# Substitutions in a nanobody against an Olsenella plasmid stabilization protein

The nanobody covers a mostly helical face of its target, a plasmid stabilization system protein from an unclassified Olsenella, and reaches the edge of a neighbouring strand. This surface mixes hydrophobic side chains with charged and polar ones.

Target sequence: MTYRVLTTPAYEERFSTVLDYRLKYYGRRSAERLVSAQEKAQSLLGGTPFMGTSLVKADTAPEPGALRWVKVERYIAVYRAIEKDEAVVLLDLFHASENWRSRVAGYLRKE

Starting nanobody: QVQLQESGGGLVQAGGSLRLSCAASERSFFAYNVGWFRQGPGKEREFAAAITSIKERTYYADSVKGRFTISRDNDKNTVYLQMNSLKPDDTAVYYCAANRGLNVDTLFDPNAYTYWGQGTQVTVSS

Predicted structure:
Amino acid sequence: MTYRVLTTPAYEERFSTVLDYRLKYYGRRSAERLVSAQEKAQSLLGGTPFMGTSLVKADTAPEPGALRWVKVERYIAVYRAIEKDEAVVLLDLFHASENWRSRVAGYLRKE
Amino acid sequence: QVQLQESGGGLVQAGGSLRLSCAASERSFFAYNVGWFRQGPGKEREFAAAITSIKERTYYADSVKGRFTISRDNDKNTVYLQMNSLKPDDTAVYYCAANRGLNVDTLFDPNAYTYWGQGTQVTVSS
């Protein structure tokens, strides 16, 4: 069974920002590589929704719905897999070199 | 912000052809998915064709497949819809629309599109 892969408005906005940055500074081929990497990640997540590394708070056990991440080129895509809906929801996107773990902490507190 | 302007609509006899254009002033237009939607009198807006950003994959509604061809010219920031073998049932207002959606499903859903043109009338007479 293949899960549907959905993106949030926040994810799409950040992806669009990254795409615009690469277009401006590195050109069309750089943008094509990013789009290809995103498509590949979505395909893999649809087939293997729990493949991403789990992000759990201290003292909590990982759950199927736990916040997870995968790499998309140099970026960290943060997502959840929702078993009930057979869906992967891509929540946010960060550059791997930034302090993204701190920024993603807000999602953990909102759980 | 993307501003879209359609052109090329008009009156044509059944079996004829028209080419619609959707022009944008935004330089990065090639990085948007572009869809064509149509709305006949008293009907819901329905998907006709789409072309993805950058890789330019194309998708068609079954009702137009083989007759319509979507293409893009990124140097002119323009997307075209070539409509051949037109039928009276193709009569509609045709809209172009653009989004940055990341899933194929968003290509078919008018609610997934952020920017819309004003529409151009296509009328196919018997």

Residues are numbered sequentially along each chain, without an antibody numbering scheme. All structures and outcomes here are computed, so they are plausible predictions that no measurement has checked. Each variant is compared with the working design, the best so far, which is initially the starting nanobody.

## K55L

Q: The binder's K55, in CDR2, only grazes target S36 and E39. What does leucine do here?

A: Predicted affinity is higher, and K55L enters the working design. L55 packs against target E32 and V35, while binder I54 gains target L23 and binder L102 loses target Q38. Leucine probably helps by covering hydrophobic surface that lysine leaves unused.

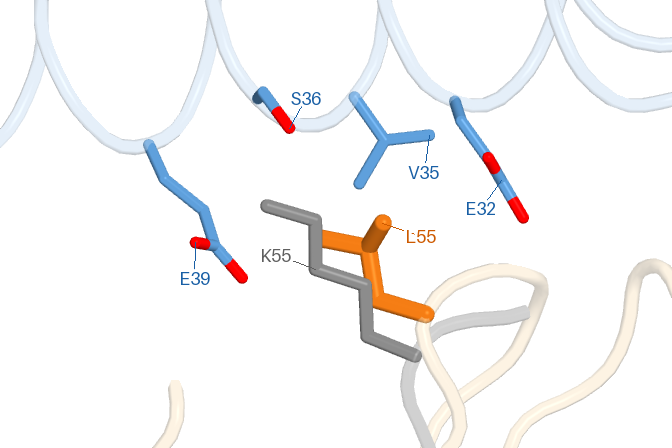
K55L near target E32, V35, S36 and E39, with the old side chain gray, the new one orange and target residues blue. Throughout, dashed lines are the polar contacts of just the one model drawn; the discussion ignores those that don't recur across predictions.

## N103L

Q: In CDR3, the binder's N103 hydrogen-bonds to target Q42. How does leucine, whose side chain cannot, compare?

A: The variant ranks higher and becomes the working design. L103 lies against L6 and T7 of the target's strand, taking over the T7 contact from binder L102. Nonpolar packing here seems worth more than the lost hydrogen bond.

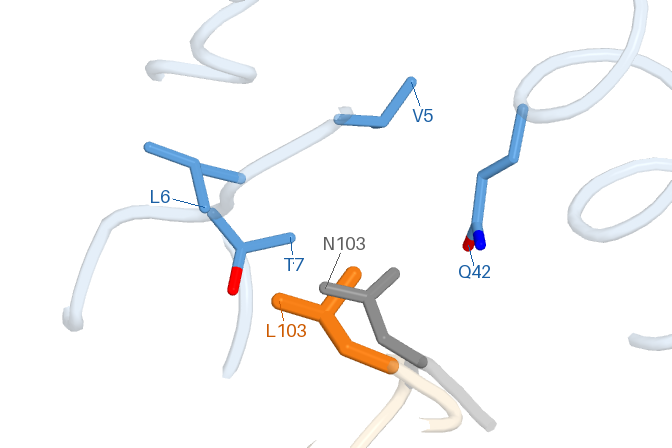
N103L with target V5, L6, T7 and Q42.

## R57N

Q: The binder's R57, in CDR2, packs against target E39 and forms a salt bridge with it. What happens with asparagine?

A: The modelled interaction gets much weaker, so R57 stays. N57 hardly reaches E39, and binder I54 loses target L19. A short, uncharged side chain apparently cannot replace the ion pair.

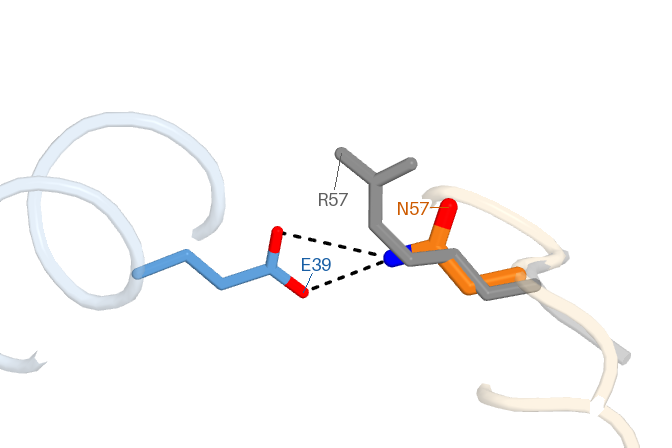
R57N beside target E39.

## I54F

Q: The binder's I54, in CDR2, rests on target L19, L23, A31, E32 and V35. How does an aromatic ring fare?

A: The substitution is predicted to be neutral and is not kept. F54 trades target L23 for R28, and binder L102 regains target Q38. The patch seems to accommodate either hydrophobic shape.

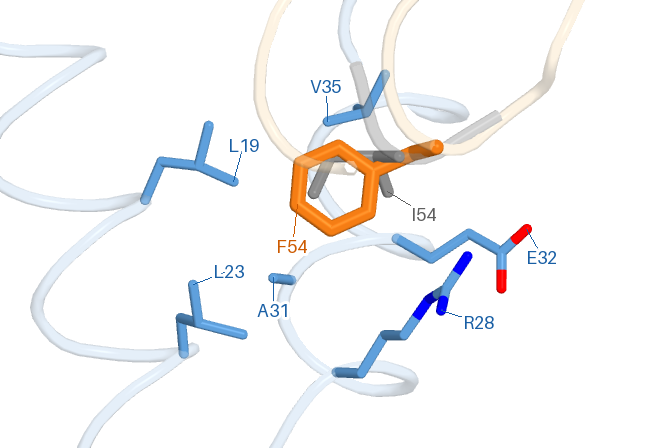
I54F among target L19, L23, R28, A31, E32 and V35.

## L55S

Q: The binder's L55 packs on target E32 and V35. What follows from a small, polar serine?

A: Predicted affinity is far lower, and L55 remains. S55 hydrogen-bonds to target E39 and binder L102 gains target Q38, but binder I54 loses target L19 and L23, and binder R57 no longer packs on E39. Leucine probably supports the packing of the surrounding loop as well as its own.

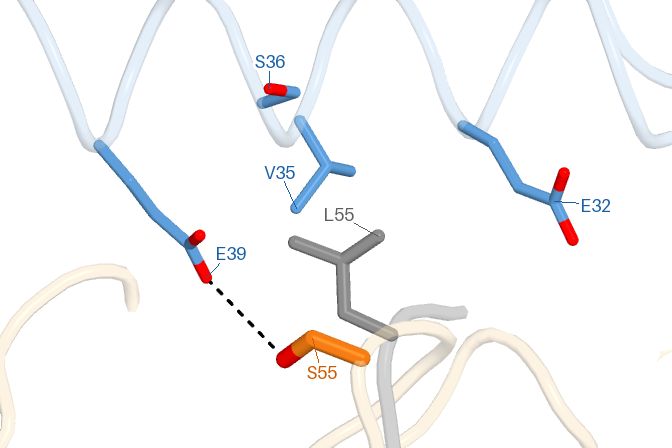
L55S with target E32, V35, S36 and E39.

## R100I

Q: In CDR3, the binder's R100 forms a salt bridge with target D20. What is the effect of isoleucine?

A: The variant ranks far lower and is dropped. It has no reliably predicted placement on the target, so its contacts cannot be read. Losing the charge pair with D20 is the likely cause.

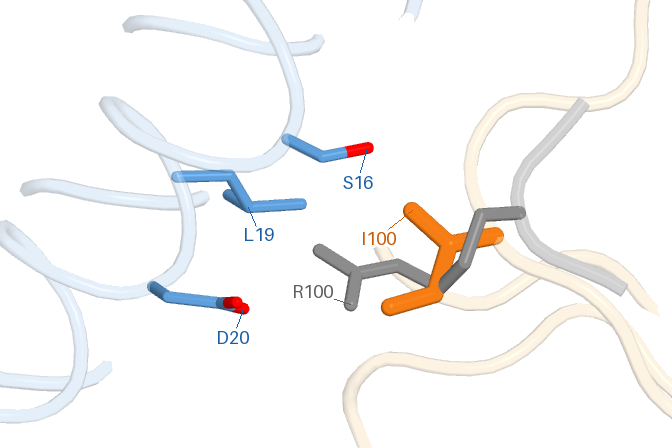
R100I, laid onto the earlier design's pose, with target S16, L19 and D20.

## G101I

Q: The binder's G101, in CDR3, just brushes target E12. What does adding a branched side chain do?

A: It is predicted to be strongly deleterious, so glycine stays. I101 packs on target Y11 and F15, and binder R100 gains a hydrogen bond to target S16. These gains do not explain the result; the loop may need glycine's small size or backbone freedom.

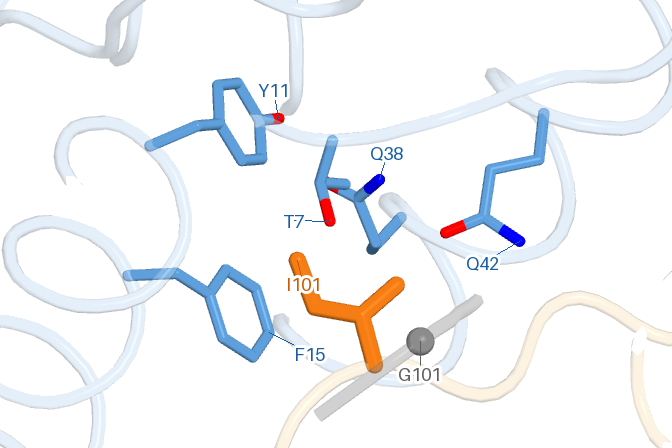
G101I, with the old binder laid onto the new pose, near target T7, Y11, F15, Q38 and Q42.

## G101Q

Q: How does flexible, polar glutamine compare with the binder's G101 and its marginal contact with target E12?

A: Predicted affinity is lower, and the variant is set aside. Q101 also scarcely touches E12, while binder F30 loses target R28. This again suggests that a side chain here disturbs the fit.

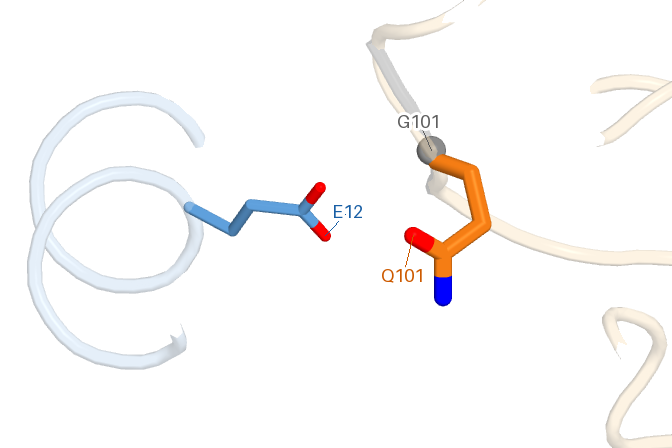
G101Q beside target E12.

## R100Y

Q: Tyrosine is large and can donate a hydrogen bond. How does it fare in place of the binder's R100, the salt-bridge partner of target D20?

A: It ranks far lower, and R100 is retained. As with isoleucine, no dependable binding arrangement emerges. Bulk and a hydroxyl appear to be poor replacements for positive charge.

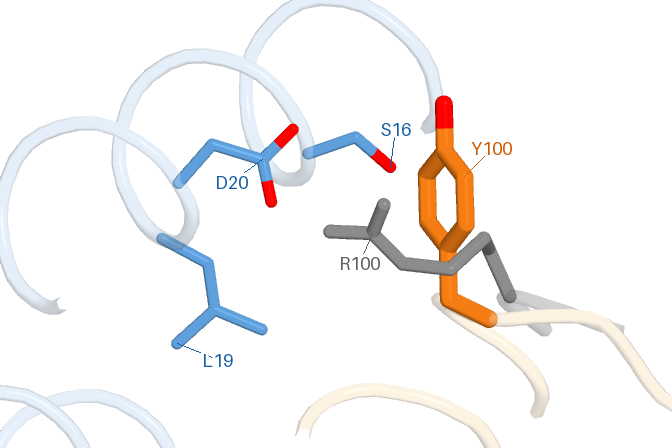
R100Y, laid onto the earlier design's pose, with target S16, L19 and D20.

## F30Y

Q: The binder's F30, in CDR1, packs against target L23 and R28. What does an added hydroxyl change?

A: The modelled interaction is about as strong as before, and the working design is unchanged. Y30 touches the same residues, and its hydroxyl seems to contribute little.

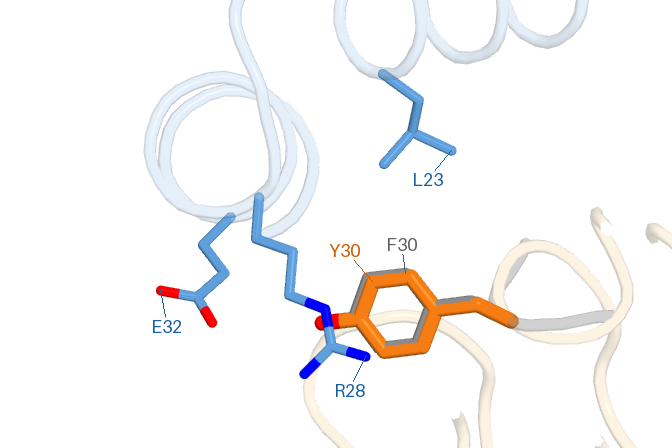
F30Y with target L23, R28 and E32.

## L102F

Q: In CDR3, the binder's L102 sits against target Y11 and F15. What happens when it too is aromatic?

A: Predicted affinity drops sharply, so L102 stays. F102 touches target T7, Y11, E12, F15 and Q38, but the binder shifts, with its F30 losing target R28 and its I54 losing target L19. The ring probably fits only by displacing the rest of the interface.

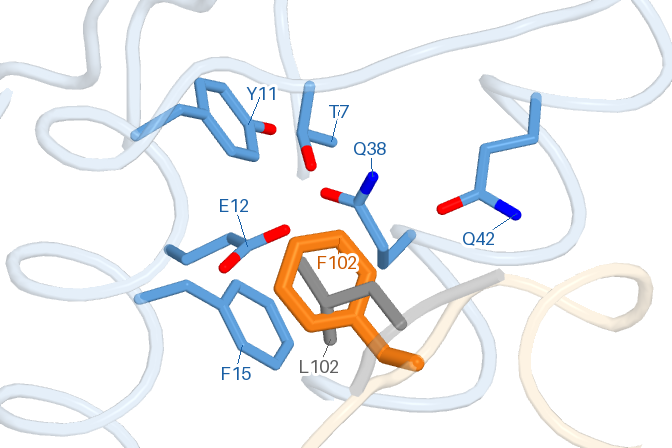
L102F among target T7, Y11, E12, F15, Q38 and Q42.

## R57Q

Q: The binder's R57 pairs with target E39. How does glutamine, longer than asparagine but also uncharged, perform?

A: The substitution is predicted to be strongly deleterious and is discarded. The complex cannot be modelled with confidence. Both amides fare poorly, which points to charge as the missing feature.

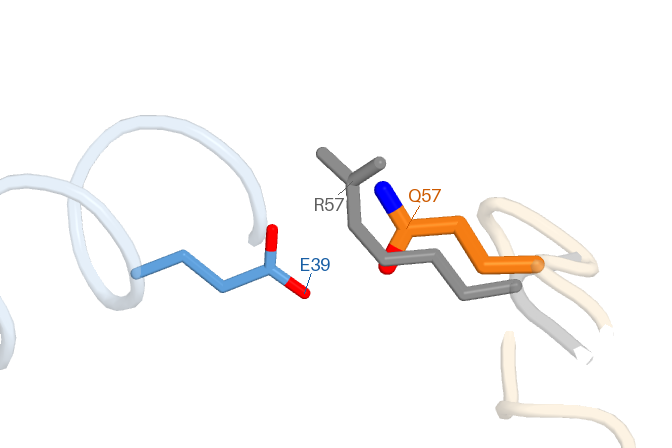
R57Q beside target E39.

## L103K

Q: The binder's L103 packs on target L6 and T7. What does lysine do at this strand?

A: The modelled interaction weakens greatly, and L103 is kept. K103 contacts target V5 instead and forms no salt bridge. It likely sacrifices nonpolar packing while bringing a charge that has no partner.

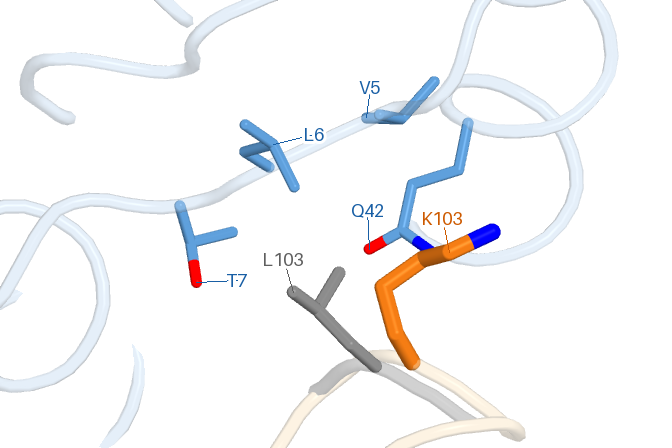
L103K with target V5, L6, T7 and Q42.

## F30I

Q: The binder's F30 lays its ring against target L23 and R28. How does smaller, aliphatic isoleucine compare?

A: Predicted affinity is higher, and F30I joins the working design. I30 packs on the same residues, so the contacts alone do not explain the gain. A compact side chain may fit more comfortably than either ring.

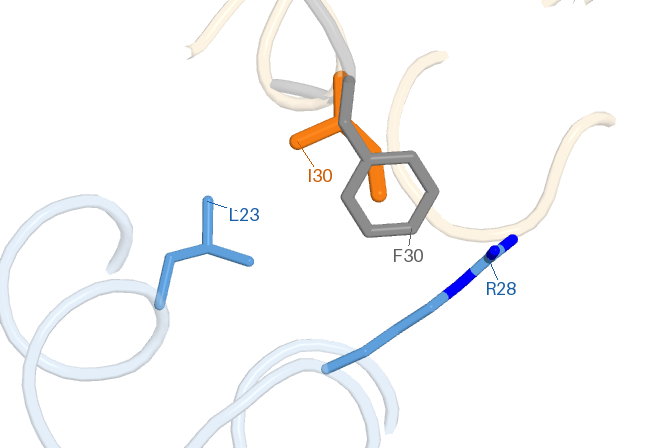
F30I with target L23 and R28.

## L102I

Q: The binder's L102 packs on target Y11 and F15, and its backbone hydrogen-bonds to target Q42. What does its isomer do?

A: The variant ranks about the same and is not adopted. I102 keeps Y11 and F15 and adds target E12 and Q38, but lacks the hydrogen bond. An aliphatic side chain of equal size appears to be tolerated.

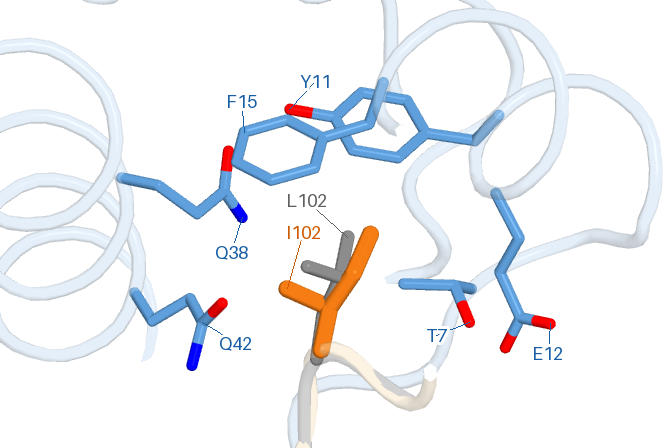
L102I among target T7, Y11, E12, F15, Q38 and Q42.

## R57K

Q: What happens when lysine replaces the binder's R57 in the position that pairs with target E39?

A: The substitution is predicted to be neutral, and arginine stays. K57 preserves the salt bridge, though not the packing on E39. Alongside the amide variants, this suggests that a positive charge within reach of E39 is what counts.

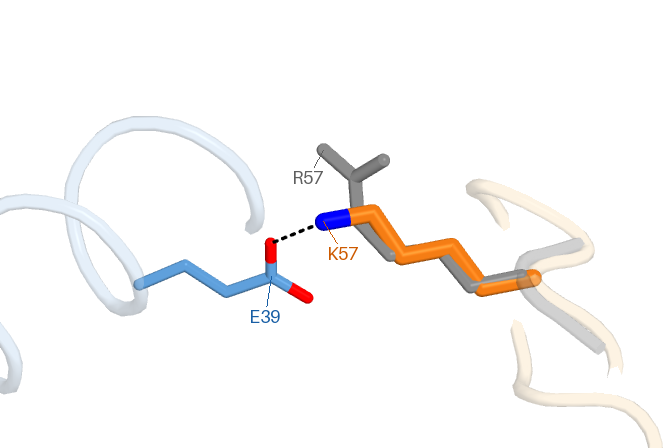
R57K beside target E39.

## L102W

Q: The binder's L102 contacts target Y11 and F15, with a backbone hydrogen bond to target Q42. How does tryptophan fare?

A: Predicted affinity is far lower, and leucine remains. W102 packs only on F15, and the hydrogen bond is gone. Since isoleucine loses that bond without penalty, excess bulk is the likelier cause, as with phenylalanine.

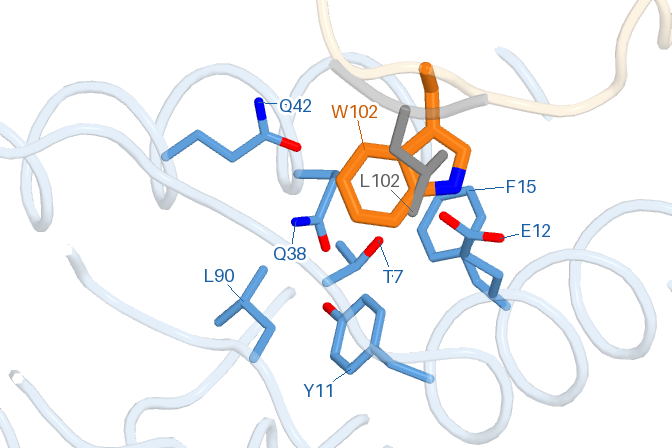
L102W with target T7, Y11, E12, F15, Q38, Q42 and L90.

## What this target wants from a binder

The best design overall is F30I+K55L+N103L, which ranks far higher than the start and has a confidently predicted interface.

Final nanobody: QVQLQESGGGLVQAGGSLRLSCAASERSFIAYNVGWFRQGPGKEREFAAAITSILERTYYADSVKGRFTISRDNDKNTVYLQMNSLKPDDTAVYYCAANRGLLVDTLFDPNAYTYWGQGTQVTVSS

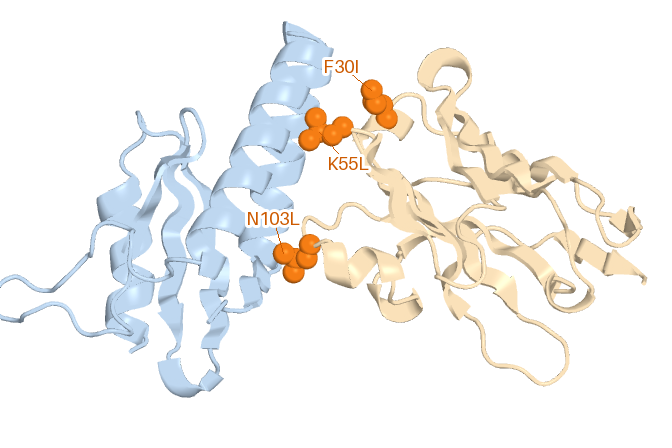
The final complex, with the target pale blue, the binder pale orange and side chains that differ from the start shown as orange spheres.

The predictions favor positive charges opposite two acidic target residues: arginine at binder position 100 for D20, and arginine or lysine at 57 for E39. Binder E56 also forms a salt bridge with target R28 in the final model, though no variant tests it.

Elsewhere they favor mostly medium-sized aliphatic side chains. Isoleucine at binder position 30 covers target L23 and R28, and isoleucine or phenylalanine at 54 and leucine at 55 cover the patch around target E32 and V35. Leucine or isoleucine at 102 meets target Y11 and F15, while leucine at 103 lies along target V5, L6 and T7.

The predictions argue against uncharged residues at binder positions 57 and 100, serine or lysine at 55, asparagine or lysine at 103, aromatic rings at 102, and replacing G101. Extra contacts at positions 101 and 102 do not by themselves raise predicted affinity, so the fit of the whole interface appears to matter more.